Interviewer: The target is an OmpR/PhoB-type domain-containing protein from Enterobacterales.

Target sequence: MLNEDKIETLLAIETLHYEEIFSVNCALNQMVIPARSMTLMLSESQKRLLLCLVHKIACKRDIIKVVWKDTHQRIRDNNYHQLVFQIRALFQRHGLPDNLIITVPYFGLRMNEPLFREWVQQDVNALPEDSPVGIDAQGENPQEEKKKKLIPQLLAMTRGLF

Starting minibinder sequence: QSAGSLSFNEIFNMLKKLIRRVLRENGELSDDDEEVDEEEEEFIEEVAYELMMYFLNNGISPQVWLAAAFASQ

Here is the predicted structure of the unmutated complex.
Amino acid sequence: MLNEDKIETLLAIETLHYEEIFSVNCALNQMVIPARSMTLMLSESQKRLLLCLVHKIACKRDIIKVVWKDTHQRIRDNNYHQLVFQIRALFQRHGLPDNLIITVPYFGLRMNEPLFREWVQQDVNALPEDSPVGIDAQGENPQEEKKKKLIPQLLAMTRGLF
Amino acid sequence: QSAGSLSFNEIFNMLKKLIRRVLRENGELSDDDEEVDEEEEEFIEEVAYELMMYFLNNGISPQVWLAAAFASQ
């Protein structure tokens, strides 16, 4: 259970370590990936999101509690979606795979640790695997099937101008 | 000040509005009393988020896309 003492302990971390993959200097909000000679500048919210995910705090409600601790304003789902979008955009701008953070529908997020390990160790001369469209995606979740039909319908509204 | 770009929340809310409109046209929205359906709202938000990710991954400005989508109405 996530309680106030655990949140305080988490937010007091000075250096976050994620295996041999990356570290975060929490005073400077810098994510360092030594094997790739990369440093990414994080917002405070993005830093706190990484603190959550590394410590297996994965559900949306708990992530919100940690990231916006001591915020007196109401936190809306849009702020959470904005944060997740922004960190994925940050990763994309620096050449990281955009699926290093996995969305678990209607629950939250988790770190894609195997992909992180493979990406850090991968020779940049290797061809990246294309992300093929699933040829047989049989979801048992009717909302996922509804979404898979709806998104192409929405994208078609601009007649392929994009 | 000149007209600026929309914030993430403004764009996200416009996407939700568009998604809700299409769902209504498809007959896929609940039309009973004015009660907000949380499951329906969460679905709409998930679709909006996936669209934002699609725009990011394909280098599409969400604001420009929305202007085109609303103009096609």

Designer: Nothing here is measured: the structures and all effects on binding are a model's predictions.

Interviewer: What happens with glutamine in place of Glu42 and leucine in place of Glu46, in the binder's second helix?

Designer: The variant ranks level with its parent, the best design so far, and is set aside. Gln42 keeps glutamate's contact with target Tyr106, while Leu46 leaves that ring and only grazes Thr103 and Pro105. Neither charge seems essential.

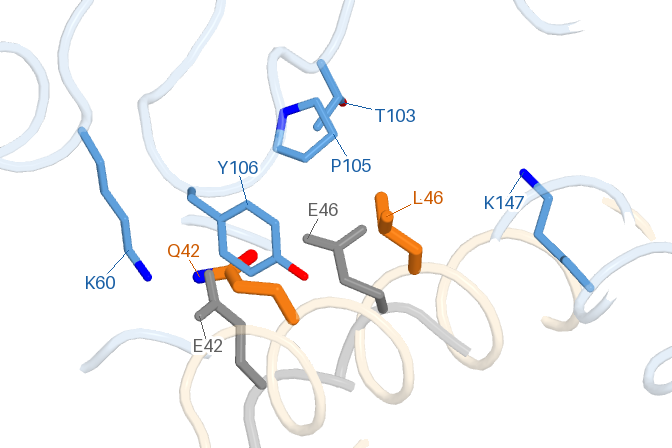
Gln42 and Leu46 near target Pro105 and Tyr106, with old side chains gray, new ones orange and target residues blue. Only one of the repeated predictions is pictured each time, with dashes for its possible hydrogen bonds; some don't hold up in repeat predictions, and the text doesn't count them.

Interviewer: And lysine in place of Glu39, in the same helix?

Designer: Predicted binding is about the same, so the parent stays. A hydrogen bond to target Gln143 gives way to faint contact, while binder Glu46 gains a salt bridge to target Lys147, perhaps compensating.

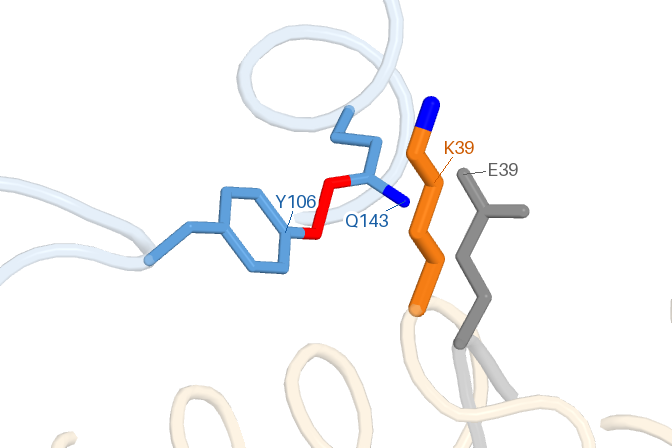
Lysine replacing Glu39, with target Tyr106 and Gln143.

Interviewer: What about valine in place of Glu46?

Designer: It ties by the score and isn't kept. The shorter side chain loses target Tyr106 and just brushes Lys147, again suggesting that position 46 contributes little.

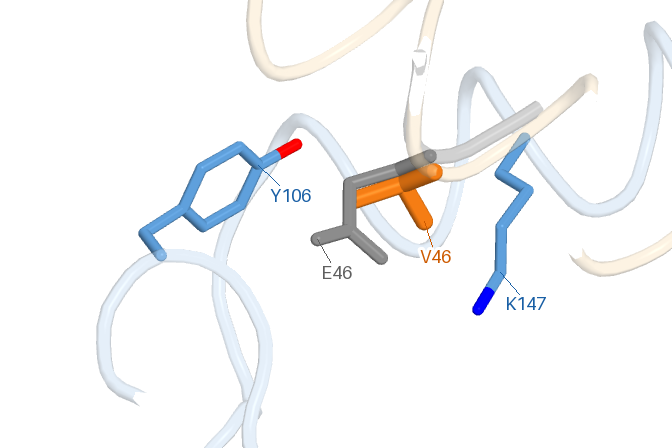
Valine replacing Glu46, with target Tyr106 and Lys147.

Interviewer: Aspartate in place of Glu39, with lysine in place of Leu56, further along that helix?

Designer: The ranking hardly moves, and the parent stands. Asp39 loses the bond to target Gln143. Lys56 keeps leucine's contact with target Phe85, drops Ala89, and adds a hydrogen bond to Gln92 and a salt bridge to Asp98. Gains and losses may cancel.

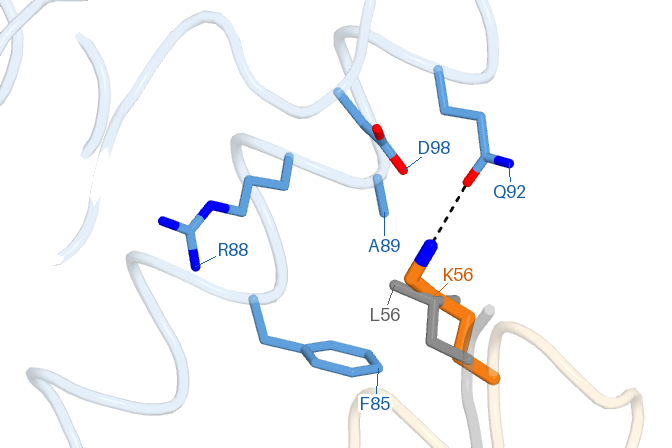
Lysine replacing Leu56, with target Phe85, Gln92 and Asp98.

Interviewer: In the first helix, what does arginine in place of Phe8 do?

Designer: It is predicted to impair binding severely and is dropped. Phe8 lies against target His81, Gln82 and Phe85; with arginine, the model finds no reliable binding arrangement. A flexible, charged chain probably cannot replace a flat ring on this aromatic patch.

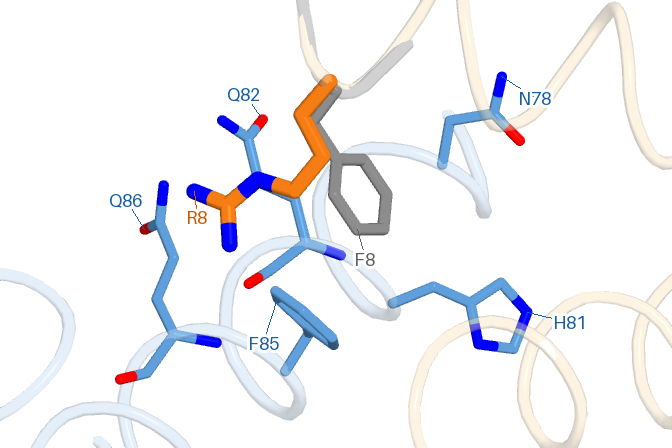
Arginine replacing Phe8, overlaid on the parent's pose, with target His81, Gln82 and Phe85.

Interviewer: Tryptophan in place of Phe43, in the second helix?

Designer: This is an equally good predicted binder, so the parent remains. The larger ring still touches target Gln143, Lys146, Lys147 and Leu150, and adds hydrogen bonds to Gln143. Elsewhere contacts come and go, including a lost bond from binder Asn13 to target Asn78, with no net benefit.

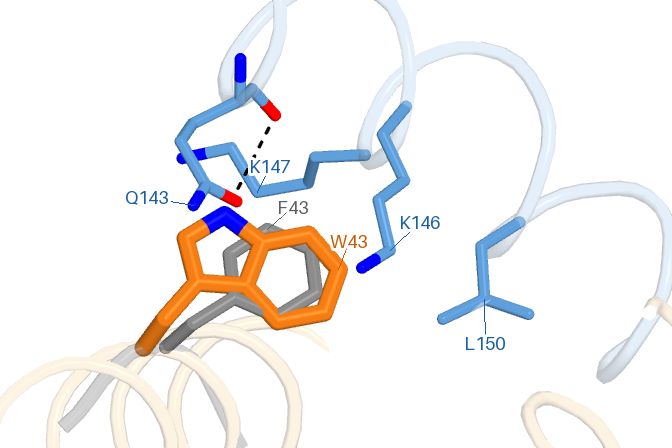
Tryptophan replacing Phe43, with the parent overlaid on the new pose, beside target Gln143, Lys146, Lys147 and Leu150.

Interviewer: Valine in place of Glu46 again, now with tyrosine in place of Trp65 in the third helix?

Designer: That is inferior by the score and is discarded. Val46 alone was neutral, which points to position 65. Tyrosine retains target Leu154, Leu155 and Thr158, but loses Phe162, and its hydrogen bond goes to the Leu154 backbone instead of Thr158. Tryptophan's double ring probably covers this hydrophobic surface better.

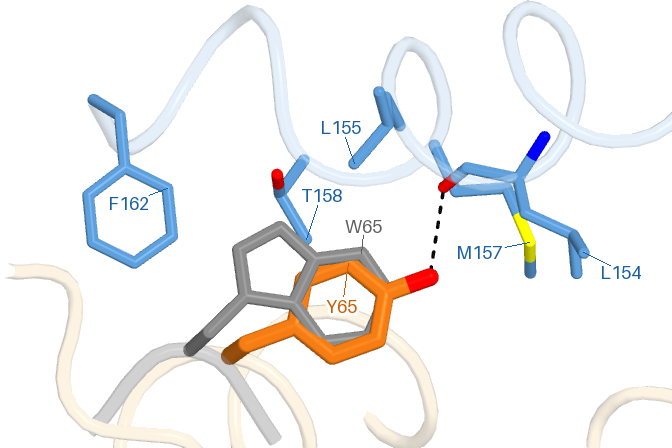
Tyrosine replacing Trp65, with target Leu154, Leu155, Thr158 and Phe162.

Interviewer: Valine in place of Ile60, in the loop before that helix?

Designer: The model sees no real difference, and isoleucine stays. Both reach target Phe162, so one carbon fewer seems tolerable.

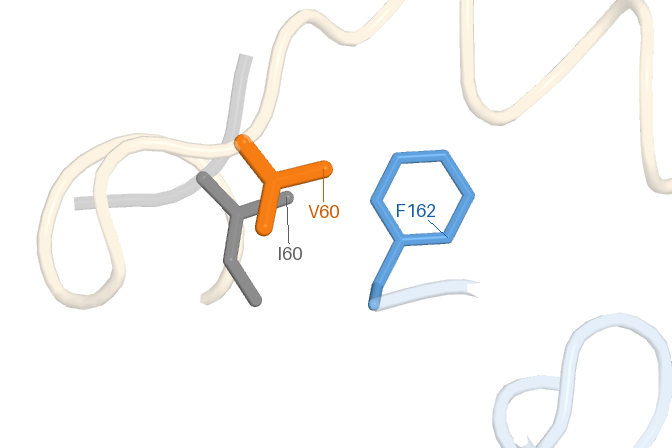
Valine replacing Ile60, with target Phe162.

Interviewer: Glutamine in place of Phe8, plus tryptophan in place of Val64 in the third helix?

Designer: The variant is far less likely to bind, by the model, and is rejected. Its placement is too uncertain to read contacts. Tryptophan could crowd target Phe162, which Val64 touches, but losing the Phe8 ring may be enough, as the arginine variant suggests.

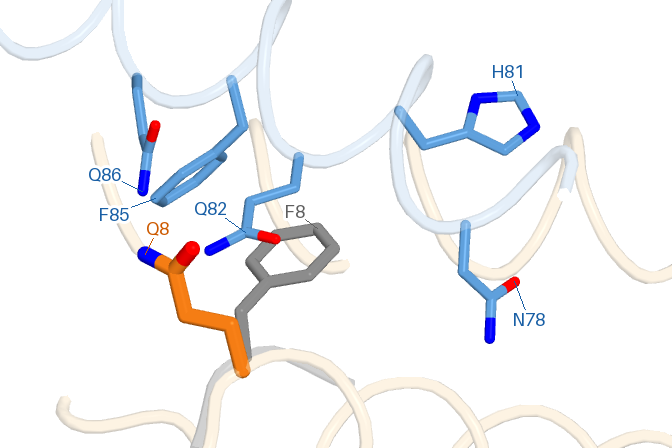
Glutamine replacing Phe8, overlaid on the parent's pose, with target His81, Gln82 and Phe85.

Interviewer: Methionine in place of Leu23, in the first helix?

Designer: It ranks alongside the parent, which is retained. These similarly sized hydrophobic residues both rest against target Leu150.

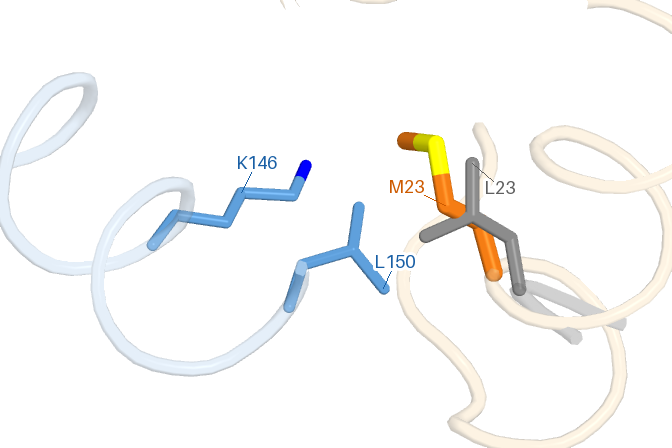
Methionine replacing Leu23, with target Lys146 and Leu150.

Interviewer: Aspartate in place of Phe43 and alanine in place of Glu50, both in the second helix?

Designer: The pair is predicted to improve binding, and this becomes the parent. Asp43 gives up the ring's broad contact and only skims target Gln143 and Lys146. Ala50 still touches Lys147 and Ile151, shedding both a salt bridge to Lys147 and a close approach to the negative Glu144. Relieving that repulsion may help, as may placing an acid near lysines, but neither mutation is tested alone.

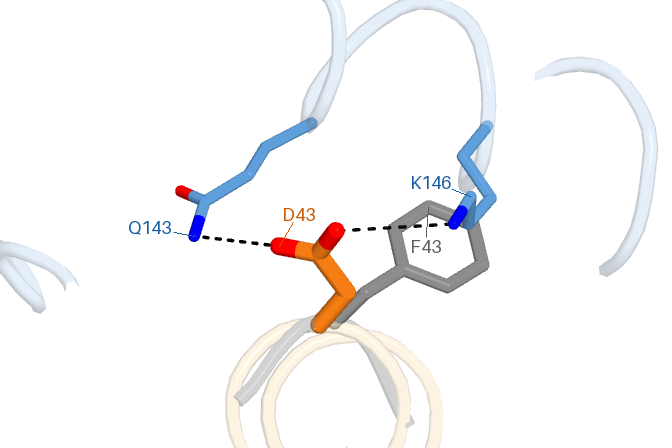
Aspartate replacing Phe43, with the parent overlaid on the new pose, beside target Gln143 and Lys146.

Interviewer: Threonine in place of Asn26 in the first helix, and lysine in place of Leu51 in the second?

Designer: This ranks far lower and is abandoned, with no dependable docking. In the parent, Asn26 hydrogen-bonds to target Gln153, and Leu51 nestles against Ile151, Leu154 and Leu155. A charge among those hydrophobic residues is the likelier problem, though Thr26 may contribute.

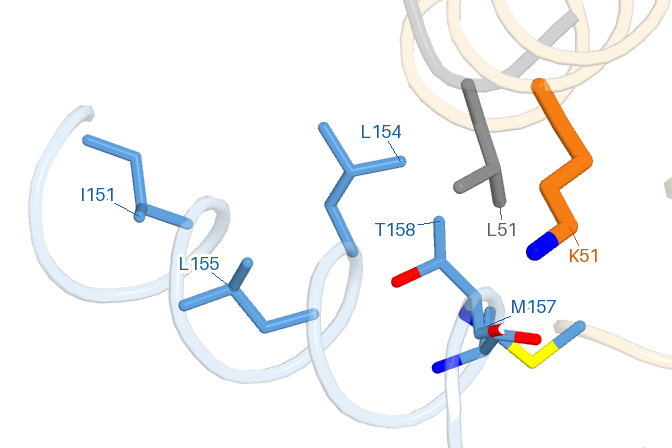
Lysine replacing Leu51, with target Ile151, Leu154 and Leu155.

Interviewer: Serine in place of Glu40 and phenylalanine in place of Leu56, at opposite ends of the second helix?

Designer: It is a much poorer predicted binder, so neither is kept. Ser40 loses a salt bridge to target Lys146. Phe56 adds Ala89 to the existing Phe85 contact, yet binder residues 47, 51 and 53 each lose a contact. The helix may sit less well, but the blame can't be divided.

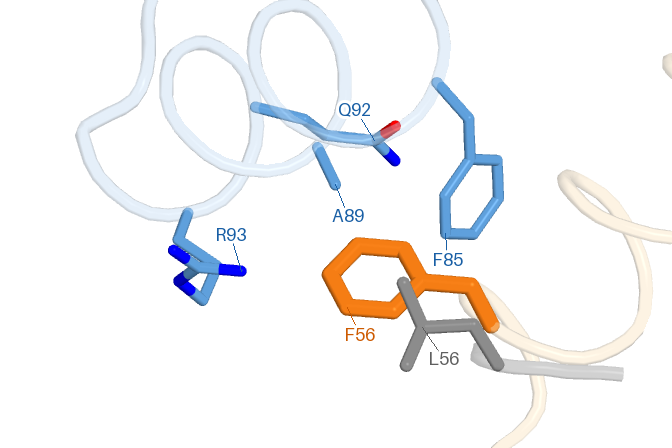
Phenylalanine replacing Leu56, with target Phe85 and Ala89.

Interviewer: Tyrosine in place of Leu56, with lysine in place of neighbouring Asn57?

Designer: The variant is superior by the score and takes over as parent. Tyr56 extends from target Phe85 to Ala89 and Gln92, while Lys57 trades asparagine's hydrogen bond to Gln92 for a salt bridge to Asp98. Either or both could explain the gain. A ring evidently fits at 56, casting some suspicion on Ser40 in the previous variant.

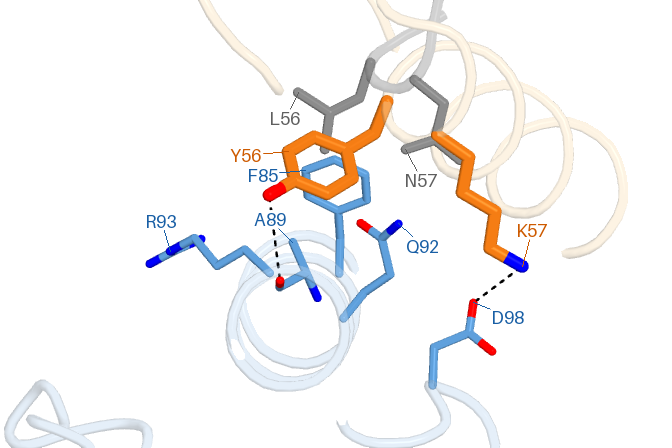
Tyrosine replacing Leu56 and lysine replacing Asn57, with target Phe85, Ala89, Gln92 and Asp98.

Interviewer: Serine in place of Leu18 and tryptophan in place of Val22, in the first helix?

Designer: Predicted binding is badly impaired, and the parent holds. Leu18 normally meets target Leu154 and Met157, and Val22 meets Gln153 and Leu154. The variant has no trustworthy placement; serine may remove hydrophobic cover, tryptophan may crowd the site, or both.

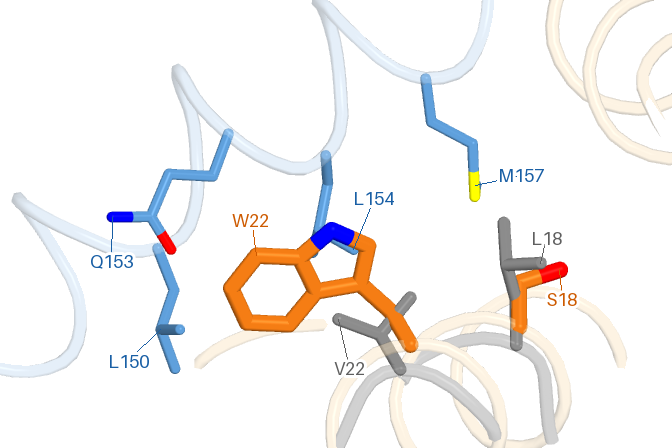
Serine replacing Leu18 and tryptophan replacing Val22, with target Gln153, Leu154 and Met157.

Interviewer: Glutamine in place of Leu51 and histidine in place of Lys57?

Designer: It is far inferior by the score and goes no further. The model cannot settle on a complex. Histidine probably forfeits the salt bridge to target Asp98, and glutamine brings a polar group to Ile151, Leu154 and Leu155. Both variants with a polar residue at 51 fare badly, though each has a second mutation.

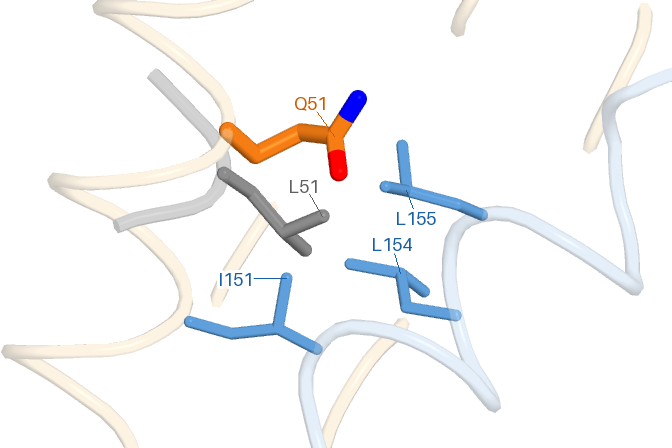
Glutamine replacing Leu51, with target Ile151, Leu154 and Leu155.

Interviewer: Aspartate in place of Tyr49, midway along the second helix?

Designer: It is more likely to bind, by the model, and becomes the parent. Tyrosine lay against target Val84, Phe85 and Arg88, hydrogen-bonding to the last; aspartate instead bonds to His81. Binder Asn9 also gains a hydrogen bond to target Asn78, and Asp43 shifts from Lys146 to Lys147. The smaller residue may let the binder settle differently, though contacts alone don't fully explain the gain.

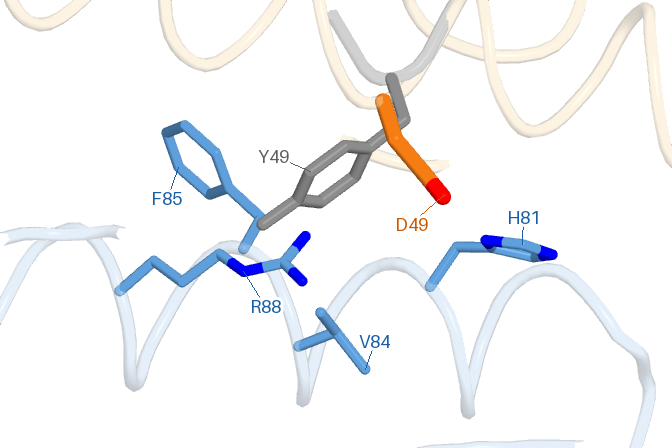
Aspartate replacing Tyr49, with target His81, Val84, Phe85 and Arg88.

Interviewer: Aspartate in place of both Glu42 and Ala50?

Designer: The ranking is essentially unchanged, so neither is adopted. Asp42 stays against target Tyr106 and adds a bond to its backbone, and Asp50 touches Ile151 more than alanine does, but binder Asn9 loses its bond to target Asn78. Position 50 can apparently accept a short acid.

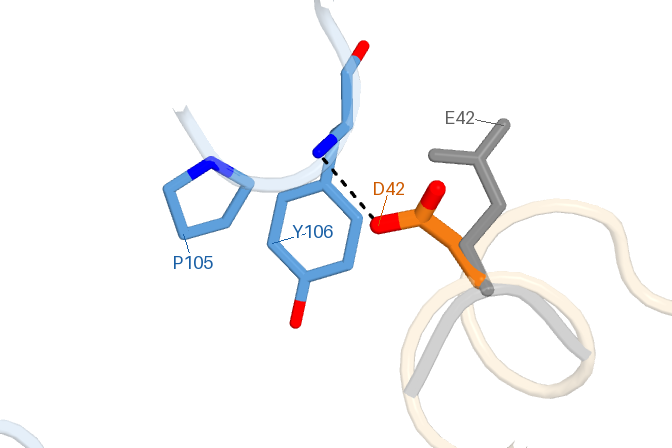
Aspartate replacing Glu42, with target Pro105 and Tyr106.

Interviewer: Aspartate in place of Met53 in the second helix, and glycine in place of Ile60 in the loop?

Designer: This ranks much lower and is not carried forward. Met53 spans target Phe85, Arg88 and Asp98, whereas aspartate scarcely reaches the first two. Gly60 loses Phe162, and binder Leu18 and Ile19 lose Leu154. Stripping hydrophobic side chains from two sites probably loosens the fit, in unknown proportions.

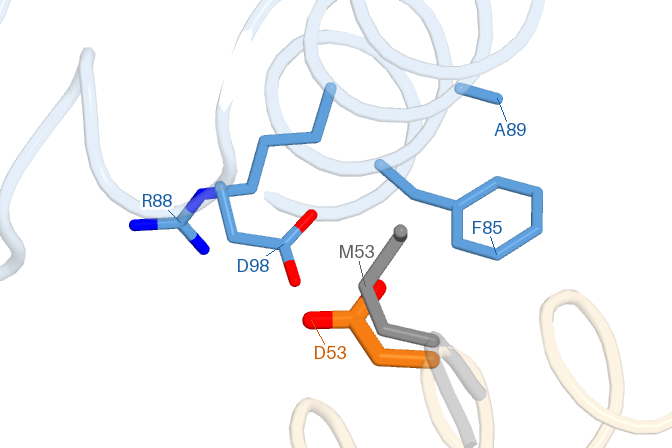
Aspartate replacing Met53, with target Phe85, Arg88 and Asp98.

Interviewer: Which design comes out best overall?

Designer: The one carrying Asp43, Asp49, Ala50, Tyr56 and Lys57. It ranks far higher than the start, with a confidently predicted interface.

Its sequence: QSAGSLSFNEIFNMLKKLIRRVLRENGELSDDDEEVDEEEEEDIEEVADALMMYFYKNGISPQVWLAAAFASQ

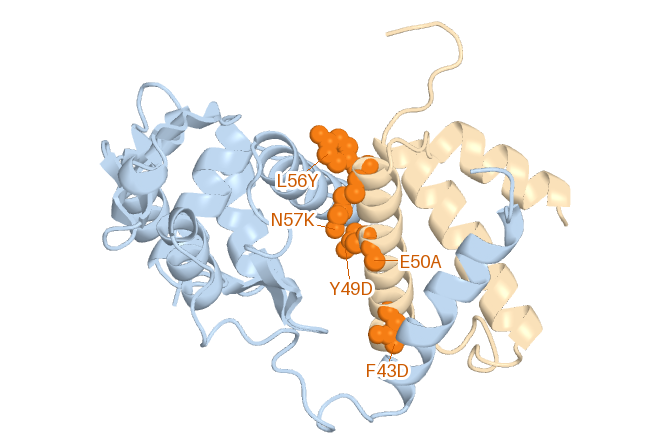
The final complex, with the target pale blue, the binder pale orange and side chains that differ from the start as orange spheres.

Interviewer: What does this target want from a binder?

Designer: The predictions favor hydrophobic cover of two patches. Around target His81 and Phe85, that means an aromatic ring at binder position 8, supported by Met53. Along target Leu150 to Phe162, it means tryptophan at 65 and aliphatic residues at 18, 22, 51 and 60, although evidence for those four comes mainly from paired mutations.

Around those patches, the model prefers aspartate at 49 facing target His81, Asp43 near target Lys147 together with Ala50, and Tyr56 together with Lys57, which reaches target Asp98. Binder positions 39, 42 and 46 tolerate several side chains without gain.

The predictions argue against polar or charged residues on the hydrophobic patches, shrinking Trp65, and probably removing Glu40. Nor do they consistently reward bulk: a larger ring at 43 brings nothing, and giving up the ring at 49 helps.